# Changing a nanobody against a phosphoribosyltransferase domain-containing protein

The target is a phosphoribosyltransferase domain-containing protein from Bacteria candidate phyla.

Target sequence: MPNIKKIKRLMDETEIRETIVKMVDKILTIYSNDLARIVLVGVKTRGVPIAQIVSKIIKEKTDTSVPVVILDIKIYNDDLSFAADGQAITQPPDSSVDISSKILIVCDDVAWTLATNEVVHEILVAYQPAEIKFSVLVDRFEWHSANKEMCAPSFVGLKQSTTSNQIVKVCFKETYDGQTAVWLCEKEESNK

Starting nanobody, numbered sequentially along the chain: QVQLQESGGGLVQAGGSLRLSCAGSGRTDDIDFMAWFRQAPGKEREFVSSIFLDSGFTVYRDSVKGRFTIARDNAANAVYLQMNSLKPEDTAVYYCAAFEGEIHLDYWGQGTQVTVSS

Predicted complex (target, then binder):
Amino acid sequence: MPNIKKIKRLMDETEIRETIVKMVDKILTIYSNDLARIVLVGVKTRGVPIAQIVSKIIKEKTDTSVPVVILDIKIYNDDLSFAADGQAITQPPDSSVDISSKILIVCDDVAWTLATNEVVHEILVAYQPAEIKFSVLVDRFEWHSANKEMCAPSFVGLKQSTTSNQIVKVCFKETYDGQTAVWLCEKEESNK
Amino acid sequence: QVQLQESGGGLVQAGGSLRLSCAGSGRTDDIDFMAWFRQAPGKEREFVSSIFLDSGFTVYRDSVKGRFTIARDNAANAVYLQMNSLKPEDTAVYYCAAFEGEIHLDYWGQGTQVTVSS
Repeated sequence: MPNIKKIKRLMDETEIRETIVKMVDKILTIYSNDLARIVLVGVKTRGVPIAQIVSKIIKEKTDTSVPVVILDIKIYNDDLSFAADGQAITQPPDSSVDISSKILIVCDDVAWTLATNEVVHEILVAYQPAEIKFSVLVDRFEWHSANKEMCAPSFVGLKQSTTSNQIVKVCFKETYDGQTAVWLCEKEESNK
Repeated sequence: QVQLQESGGGLVQAGGSLRLSCAGSGRTDDIDFMAWFRQAPGKEREFVSSIFLDSGFTVYRDSVKGRFTIARDNAANAVYLQMNSLKPEDTAVYYCAAFEGEIHLDYWGQGTQVTVSS
């Protein structure tokens, strides 16, 4: 891992929540008549808390429980599952969520080149969903380089301009990243 | 910090084969997966194949399934793409990429030209 220095806090916990509420409002504008067909796909690690917050806000606004499924691409072996202590589980307890013919809203913390989204898209199409849409808290929008039609996020919290030496780091207490916040960071300048 | 170098490109007739190699150097311990992308003239860069370094799981673009095989050699810090039954539509610059997923870093090679003639 390169040395990473936090430069600026882009959002605190309250601002993150407010941002996700706005993202949910956009989702509901499009899908309020289709909530029963939505499945949220949380990309591990930090997409999972985002998907959970989205589901909670949808429940608060509509009294509808939208299921959350976890995708751990690091240890994925052709089943959609969640990992516990590095062990893949093909079905979590009480999971009966079938994603075929569903509207999949993939939640992740940061979009950059969209290469990861393209990989996720190729994994998920095997389940024959009706739609795949991407939702990200932060979009490093200038760096999109993969298939934008299928892989660019439809729901974006913050569009953030970065240089090639900068990254965006999203921290959640739930994933043991320290305090919940979004940071603009700089990689150490060992390449100069 | 991670440097990637592709090799193995060239000119080949339709139906032929090529094997691309991608050698990584530098701080490779944090790389979660490596992938091949390609870009044809006038088109956006597109995903071809990936391999997850811990699990060995592979993903392929539908149009290359059964023709292309991605493999890894973790001891050599290298990834290979065996391309069989090549078609003119496979003509592109092929890029190797490596991804550190926790902080969303990706590293890219310079690309290697593959040209498939009729």

Nothing here is measured: all structures and effects on binding are computed predictions.

## D106F

If the binder carried D106F, would its binding get stronger? No, it is predicted to weaken sharply.

In the binder's CDR3 loop, D106 rests against target W112 and hydrogen-bonds to target T113. A phenylalanine side chain cannot make that bond and needs more room, either of which may explain the loss. The mutant cannot be placed reliably on the target, so its contacts are unknown.

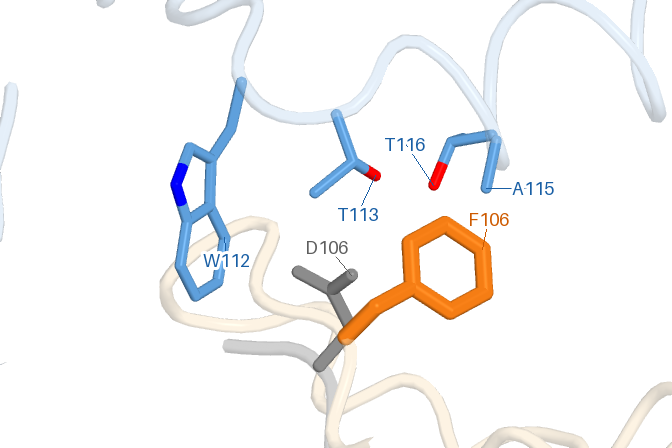
D106F laid onto the parent's pose near target W112, T113, A115 and T116, with the old side chain gray, the new one orange and target residues blue. Here and below, any dashes link polar atoms that lie close in one sampled model; the description keeps to bonds found in a majority of the models.

## D106G

Does D106G improve or worsen binding? It worsens it in the prediction.

Glycine gives up the hydrogen bond to target T113 and only grazes target W112. Since removing the side chain also hurts, the aspartate probably contributes something of its own. The starting design remains the parent sequence.

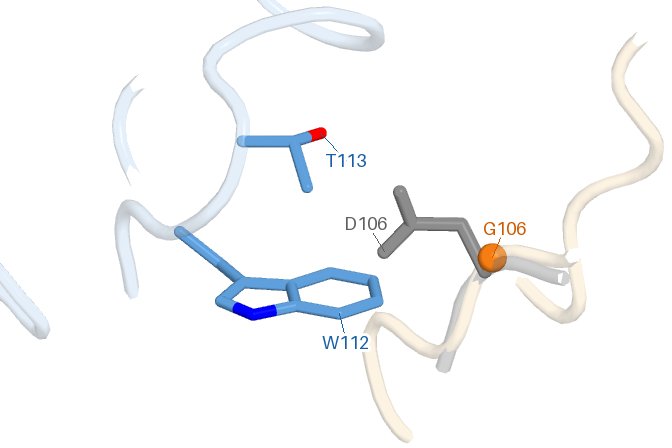
D106G beside target W112 and T113.

## S55R+L105Q

Should S55R+L105Q be avoided? No, it boosts predicted binding.

In CDR2, S55 only skims target K74, I75 and Y76, whereas the longer arginine settles against I75. In CDR3, L105 lies against target P2, I167 and K187; glutamine instead meets target W112 and hydrogen-bonds to K187. An amide may suit this partly polar patch better, though this mutant alone cannot divide the credit. Elsewhere, binder R45 gains a salt bridge to target E118. Both changes enter the parent sequence.

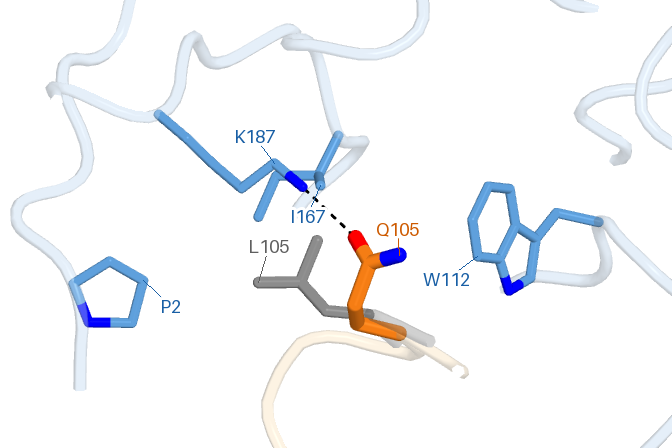
L105Q among target P2, W112, I167 and K187.

## G101R

Does G101R make the association less stable? No, the modelled association becomes far more stable.

G101 in CDR3 has no lasting contact with the target. Arginine reaches across to lie against target I73, hydrogen-bond to the backbone of target K44 and form a salt bridge with target D108. Its long stem and charged tip appear to fit a previously unused site. R101 is carried forward.

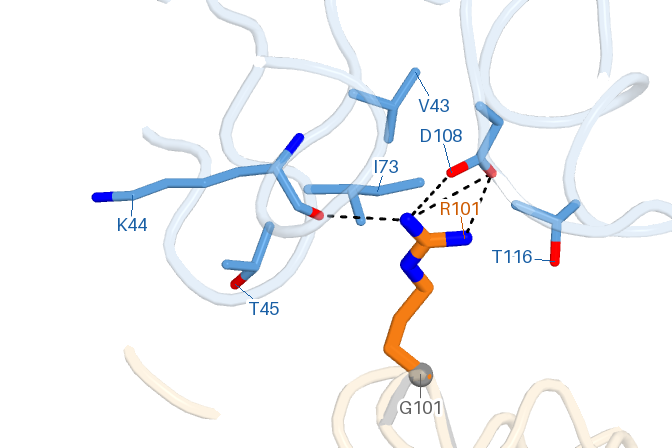
G101R with target V43, K44, I73 and D108.

## D54S+Q105N

Would the binder bind better or worse after D54S+Q105N? Much worse, according to the prediction.

In the parent sequence, D54 in CDR2 touches target I75, and binder Q105 now sits against target W112 and I167. Both replacements are shorter and only brush the surface, and the whole binder shifts. Lost reach is a plausible cause, but neither change can be blamed separately. Neither is kept.

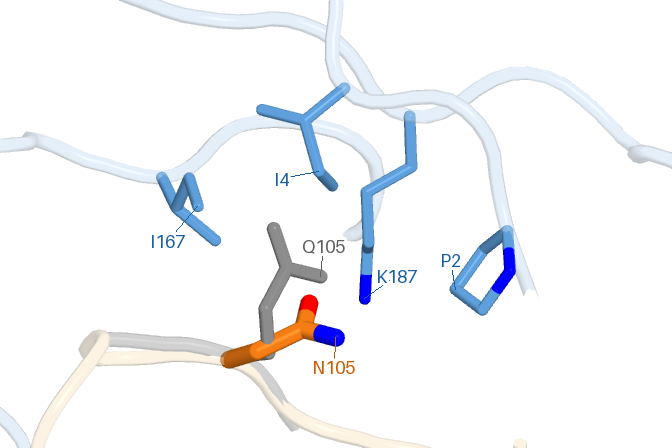
Q105N near target P2, I4, I167 and K187, with the old binder laid onto the new pose.

## F33W

Would you expect F33W to help this binder engage the target? No, it is predicted to hinder engagement.

F33 in CDR1 spans the hydrophobic target residues I73 and V119. Tryptophan keeps V119 but loses I73, suggesting that the larger ring fits this patch less well. The parent sequence keeps phenylalanine.

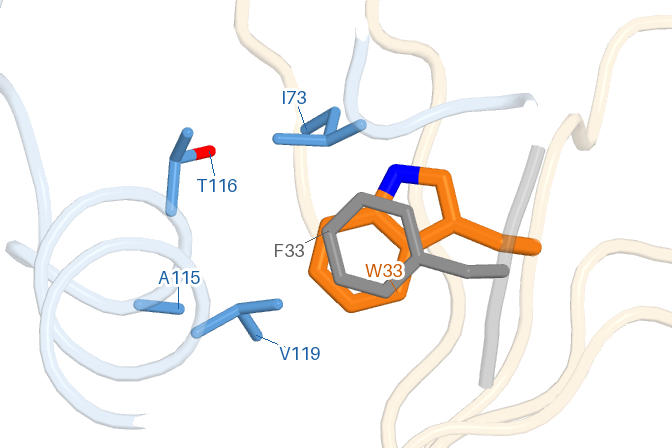
F33W beside target I73, A115, T116 and V119.

## E100R

If the binder carried E100R, would it bind more strongly? No, computed binding becomes much weaker.

E100 in CDR3 makes only glancing contact with target M1 and P2, and arginine finds no consistent partner. Elsewhere, binder F52 loses target Y76 and I123. Reversing the charge beside binder R101 might disturb the loop, but the direct contacts do not explain so large a drop.

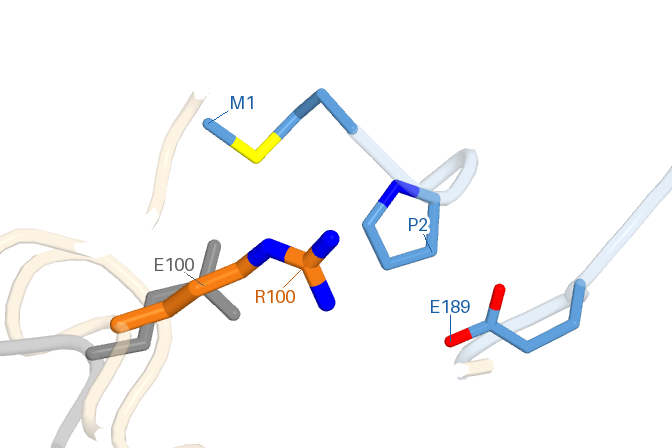
E100R near target M1, P2 and E189.

## E100Q

Can you tell whether E100Q improves or worsens binding? It worsens predicted binding.

Glutamine has nearly the shape of glutamate without the charge, and it too lacks a steady target contact. Neutralizing the position hurts and reversing its charge hurts more, so the negative charge probably matters even without a salt bridge to the target. E100 stays.

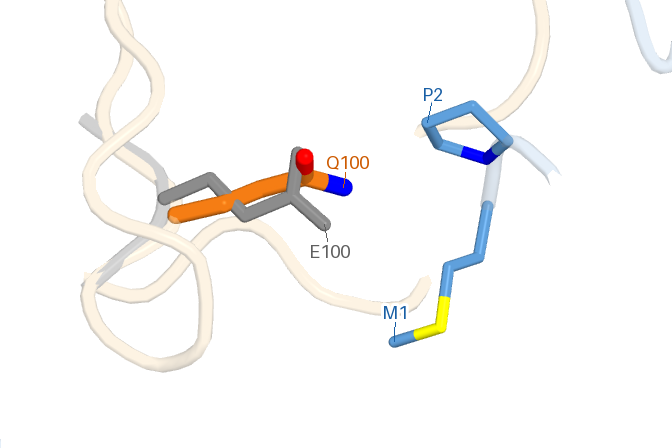
E100Q near target M1 and P2.

## D106Y

Should D106Y be avoided? Yes, modelled binding drops steeply.

Tyrosine keeps contact with target W112, extends to target A115 and T116, and hydrogen-bonds to T116. However, it abandons the aspartate's bond to target T113, while binder F99 and W108 lose target A115. New contacts apparently cannot replace what the small acidic residue provides.

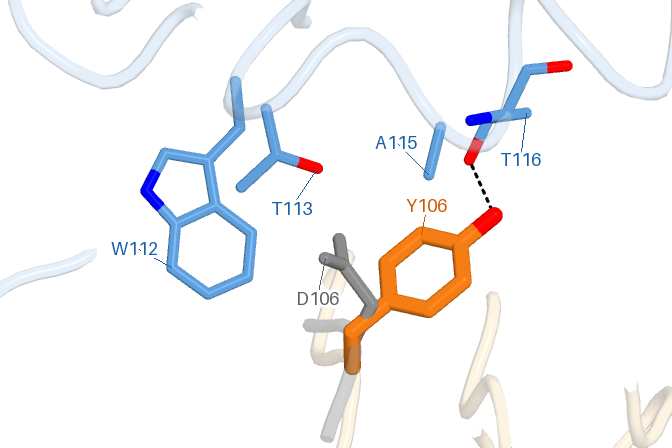
D106Y with target W112, T113, A115 and T116.

## H104K

Does H104K make the association less stable? Yes, it is predicted to be less stable.

H104 in CDR3 nestles against target D109 and V110 and hydrogen-bonds to D109. Lysine forms salt bridges with target D108 and D109 and reaches target W112, but leaves V110. The ring's fit may be worth more than added charge, particularly as binder R101 already pairs with D108. Histidine is retained.

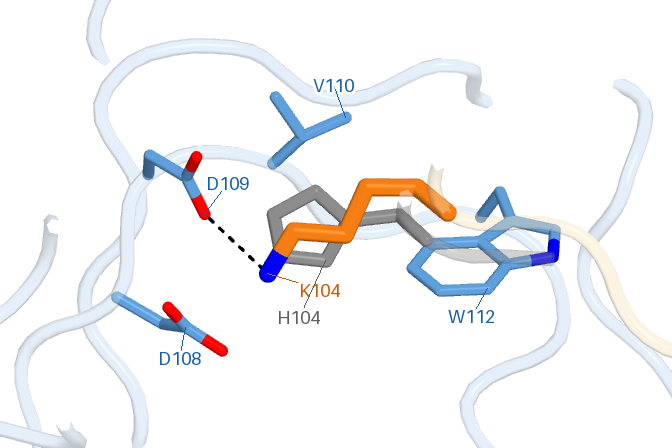
H104K among target D108, D109, V110 and W112.

## Q105L

Would the binder bind better or worse after Q105L? Worse, the prediction suggests.

Leucine returns to target P2, I167 and K187, giving up the glutamine's contact with target W112. Because binder R55 remains, this reversal isolates position 105 and shows that glutamine is favored in this parent sequence. The separate value of R55 is still unknown.

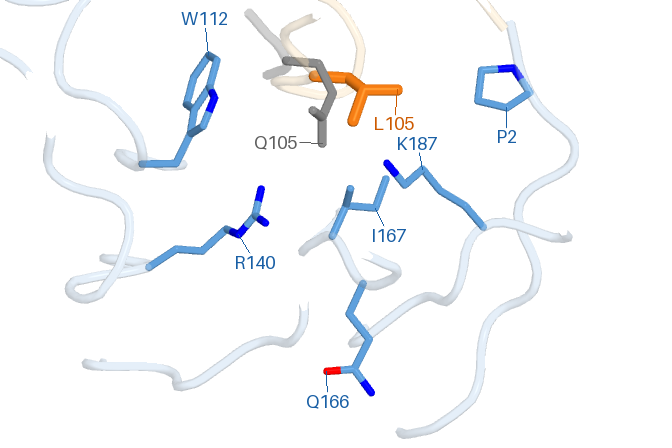
Q105L among target P2, W112, I167 and K187.

## D54N+F57V

Would you expect D54N+F57V to help the binder engage the target? No, modelled engagement suffers.

In CDR2, asparagine loosens the contact that D54 makes with target I75. Binder F57 lies along target Y76, N77 and D78, and the smaller valine no longer reaches D78. The lost charge, the lost ring or both could be responsible, and the pair is dropped.

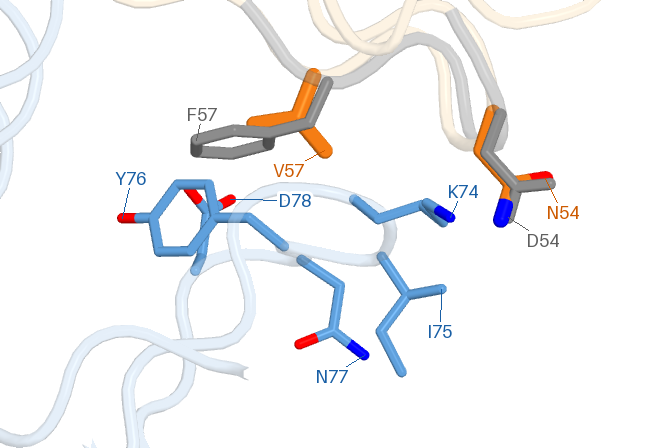
D54N+F57V along target K74, I75, Y76, N77 and D78.

## D32Y

If the binder carried D32Y, would its binding get stronger? No, it is expected to weaken greatly.

D32 in CDR1 sits against target K74, its salt-bridge partner in the starting design. Tyrosine moves onto target I73, and binder F33 loses its own contact there. The change likely removes a useful charge match while crowding a neighbor.

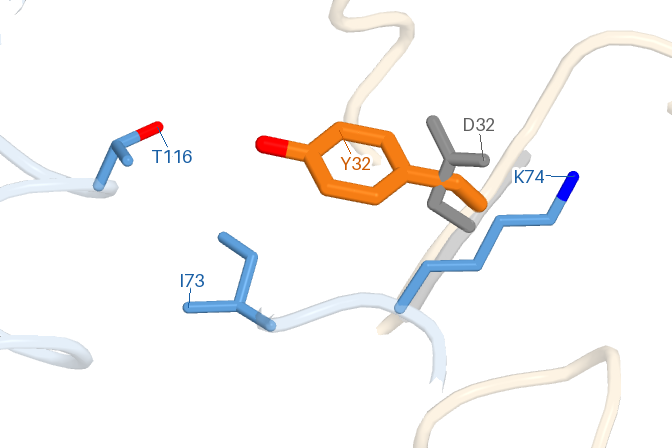
D32Y beside target I73, K74 and T116.

## E102P

Does E102P improve or worsen binding? It worsens predicted binding by a wide margin.

E102 in CDR3 forms a salt bridge with target R46, which proline scarcely reaches. Losing that pairing is the simplest explanation, although proline's rigid backbone could also distort the loop. The parent sequence is unchanged.

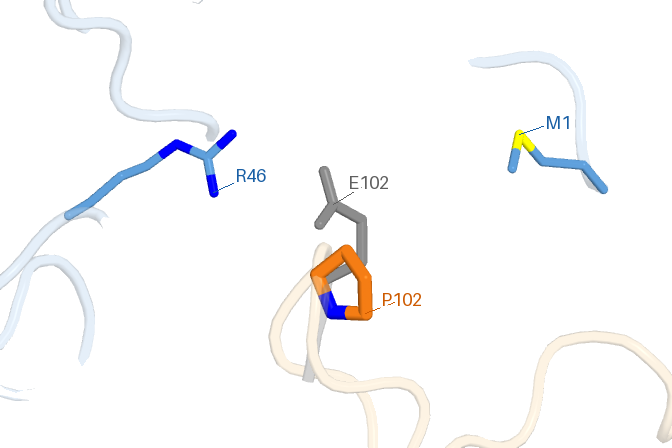
E102P near target M1 and R46.

## V59I

Should V59I be avoided? No, it greatly boosts computed binding.

V59 in CDR2 rests on target E122, while isoleucine lightly brushes target Y76, V119, E122 and I123. These faint contacts do not explain the gain. The extra carbon may subtly reseat the binder, since its F99 gains target T116 and V119 and its R101 gains a hydrogen bond to the backbone of target V43. I59 joins the parent sequence.

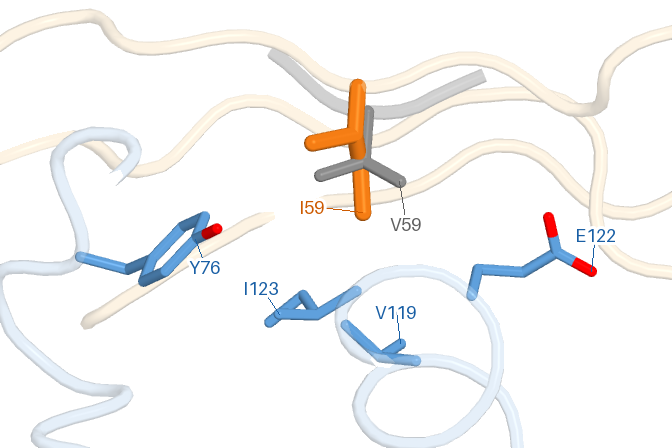
V59I among target Y76, V119, E122 and I123.

## D106G again

Does D106G make the association less stable in this parent sequence? Yes, predicted stability falls sharply.

Glycine again loses the hydrogen bond to target T113 and most of the contact with target W112. The salt bridge from binder R45 to target E118 also disappears. The aspartate seems important in both backgrounds, and it stays.

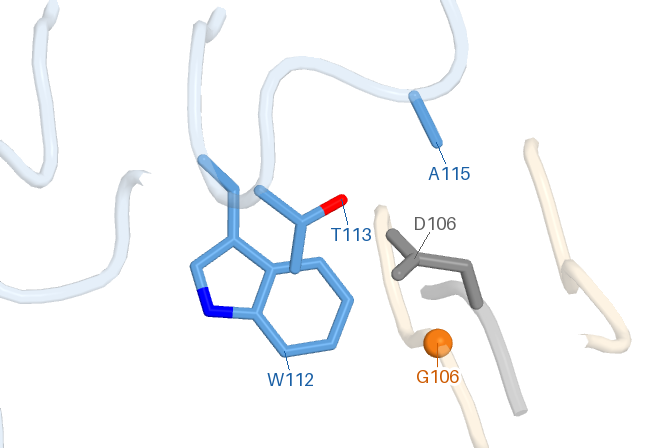
D106G beside target W112, T113 and A115.

## What this target wants from a binder

The best design carries S55R+V59I+G101R+L105Q. It is predicted to bind far better than the starting nanobody, with a confidently modelled interface.

Final sequence: QVQLQESGGGLVQAGGSLRLSCAGSGRTDDIDFMAWFRQAPGKEREFVSSIFLDRGFTIYRDSVKGRFTIARDNAANAVYLQMNSLKPEDTAVYYCAAFEREIHQDYWGQGTQVTVSS

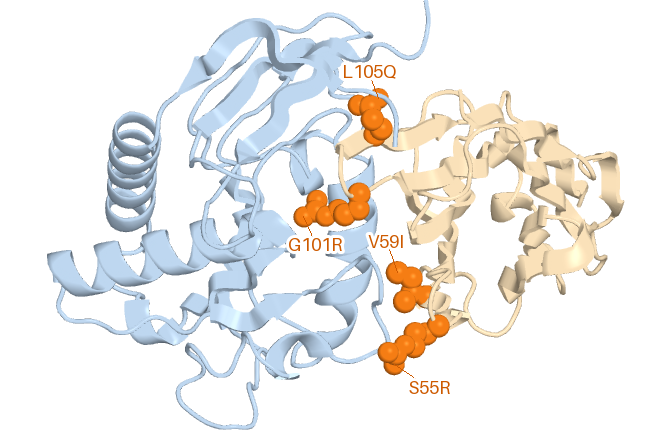
The final complex, with the target pale blue, the binder pale orange and the side chains that differ from the start as orange spheres.

The predictions favor a CDR3 with closely matched polar partners. On the binder, that means arginine at 101 for target D108 and the backbone of target V43 and K44, glutamate at 102 for target R46, and histidine at 104 for target D109 and V110. Glutamine at 105 suits target W112 and K187, and aspartate at 106 supplies the bond to target T113. Acidic residues are also preferred at binder 32, beside target K74, and at binder 100, despite little direct contact.

Around that loop, the favored design lays binder F33, F52 and F99 over a largely hydrophobic surface that includes target I73, A115, V119 and I123, with binder F57 along target Y76 to D78. Isoleucine is preferred to valine at binder 59. Framework residues take part too, with binder F37 and R45 meeting target E118.

The predictions argue against aromatic rings or glycine at binder 106, tryptophan at 33, lysine at 104, leucine at 105, and removing the negative charge at 32, 100 or 102. They also disfavor D54S+Q105N and D54N+F57V as pairs. Added contacts look most useful where they fill unused space and leave established pairings intact.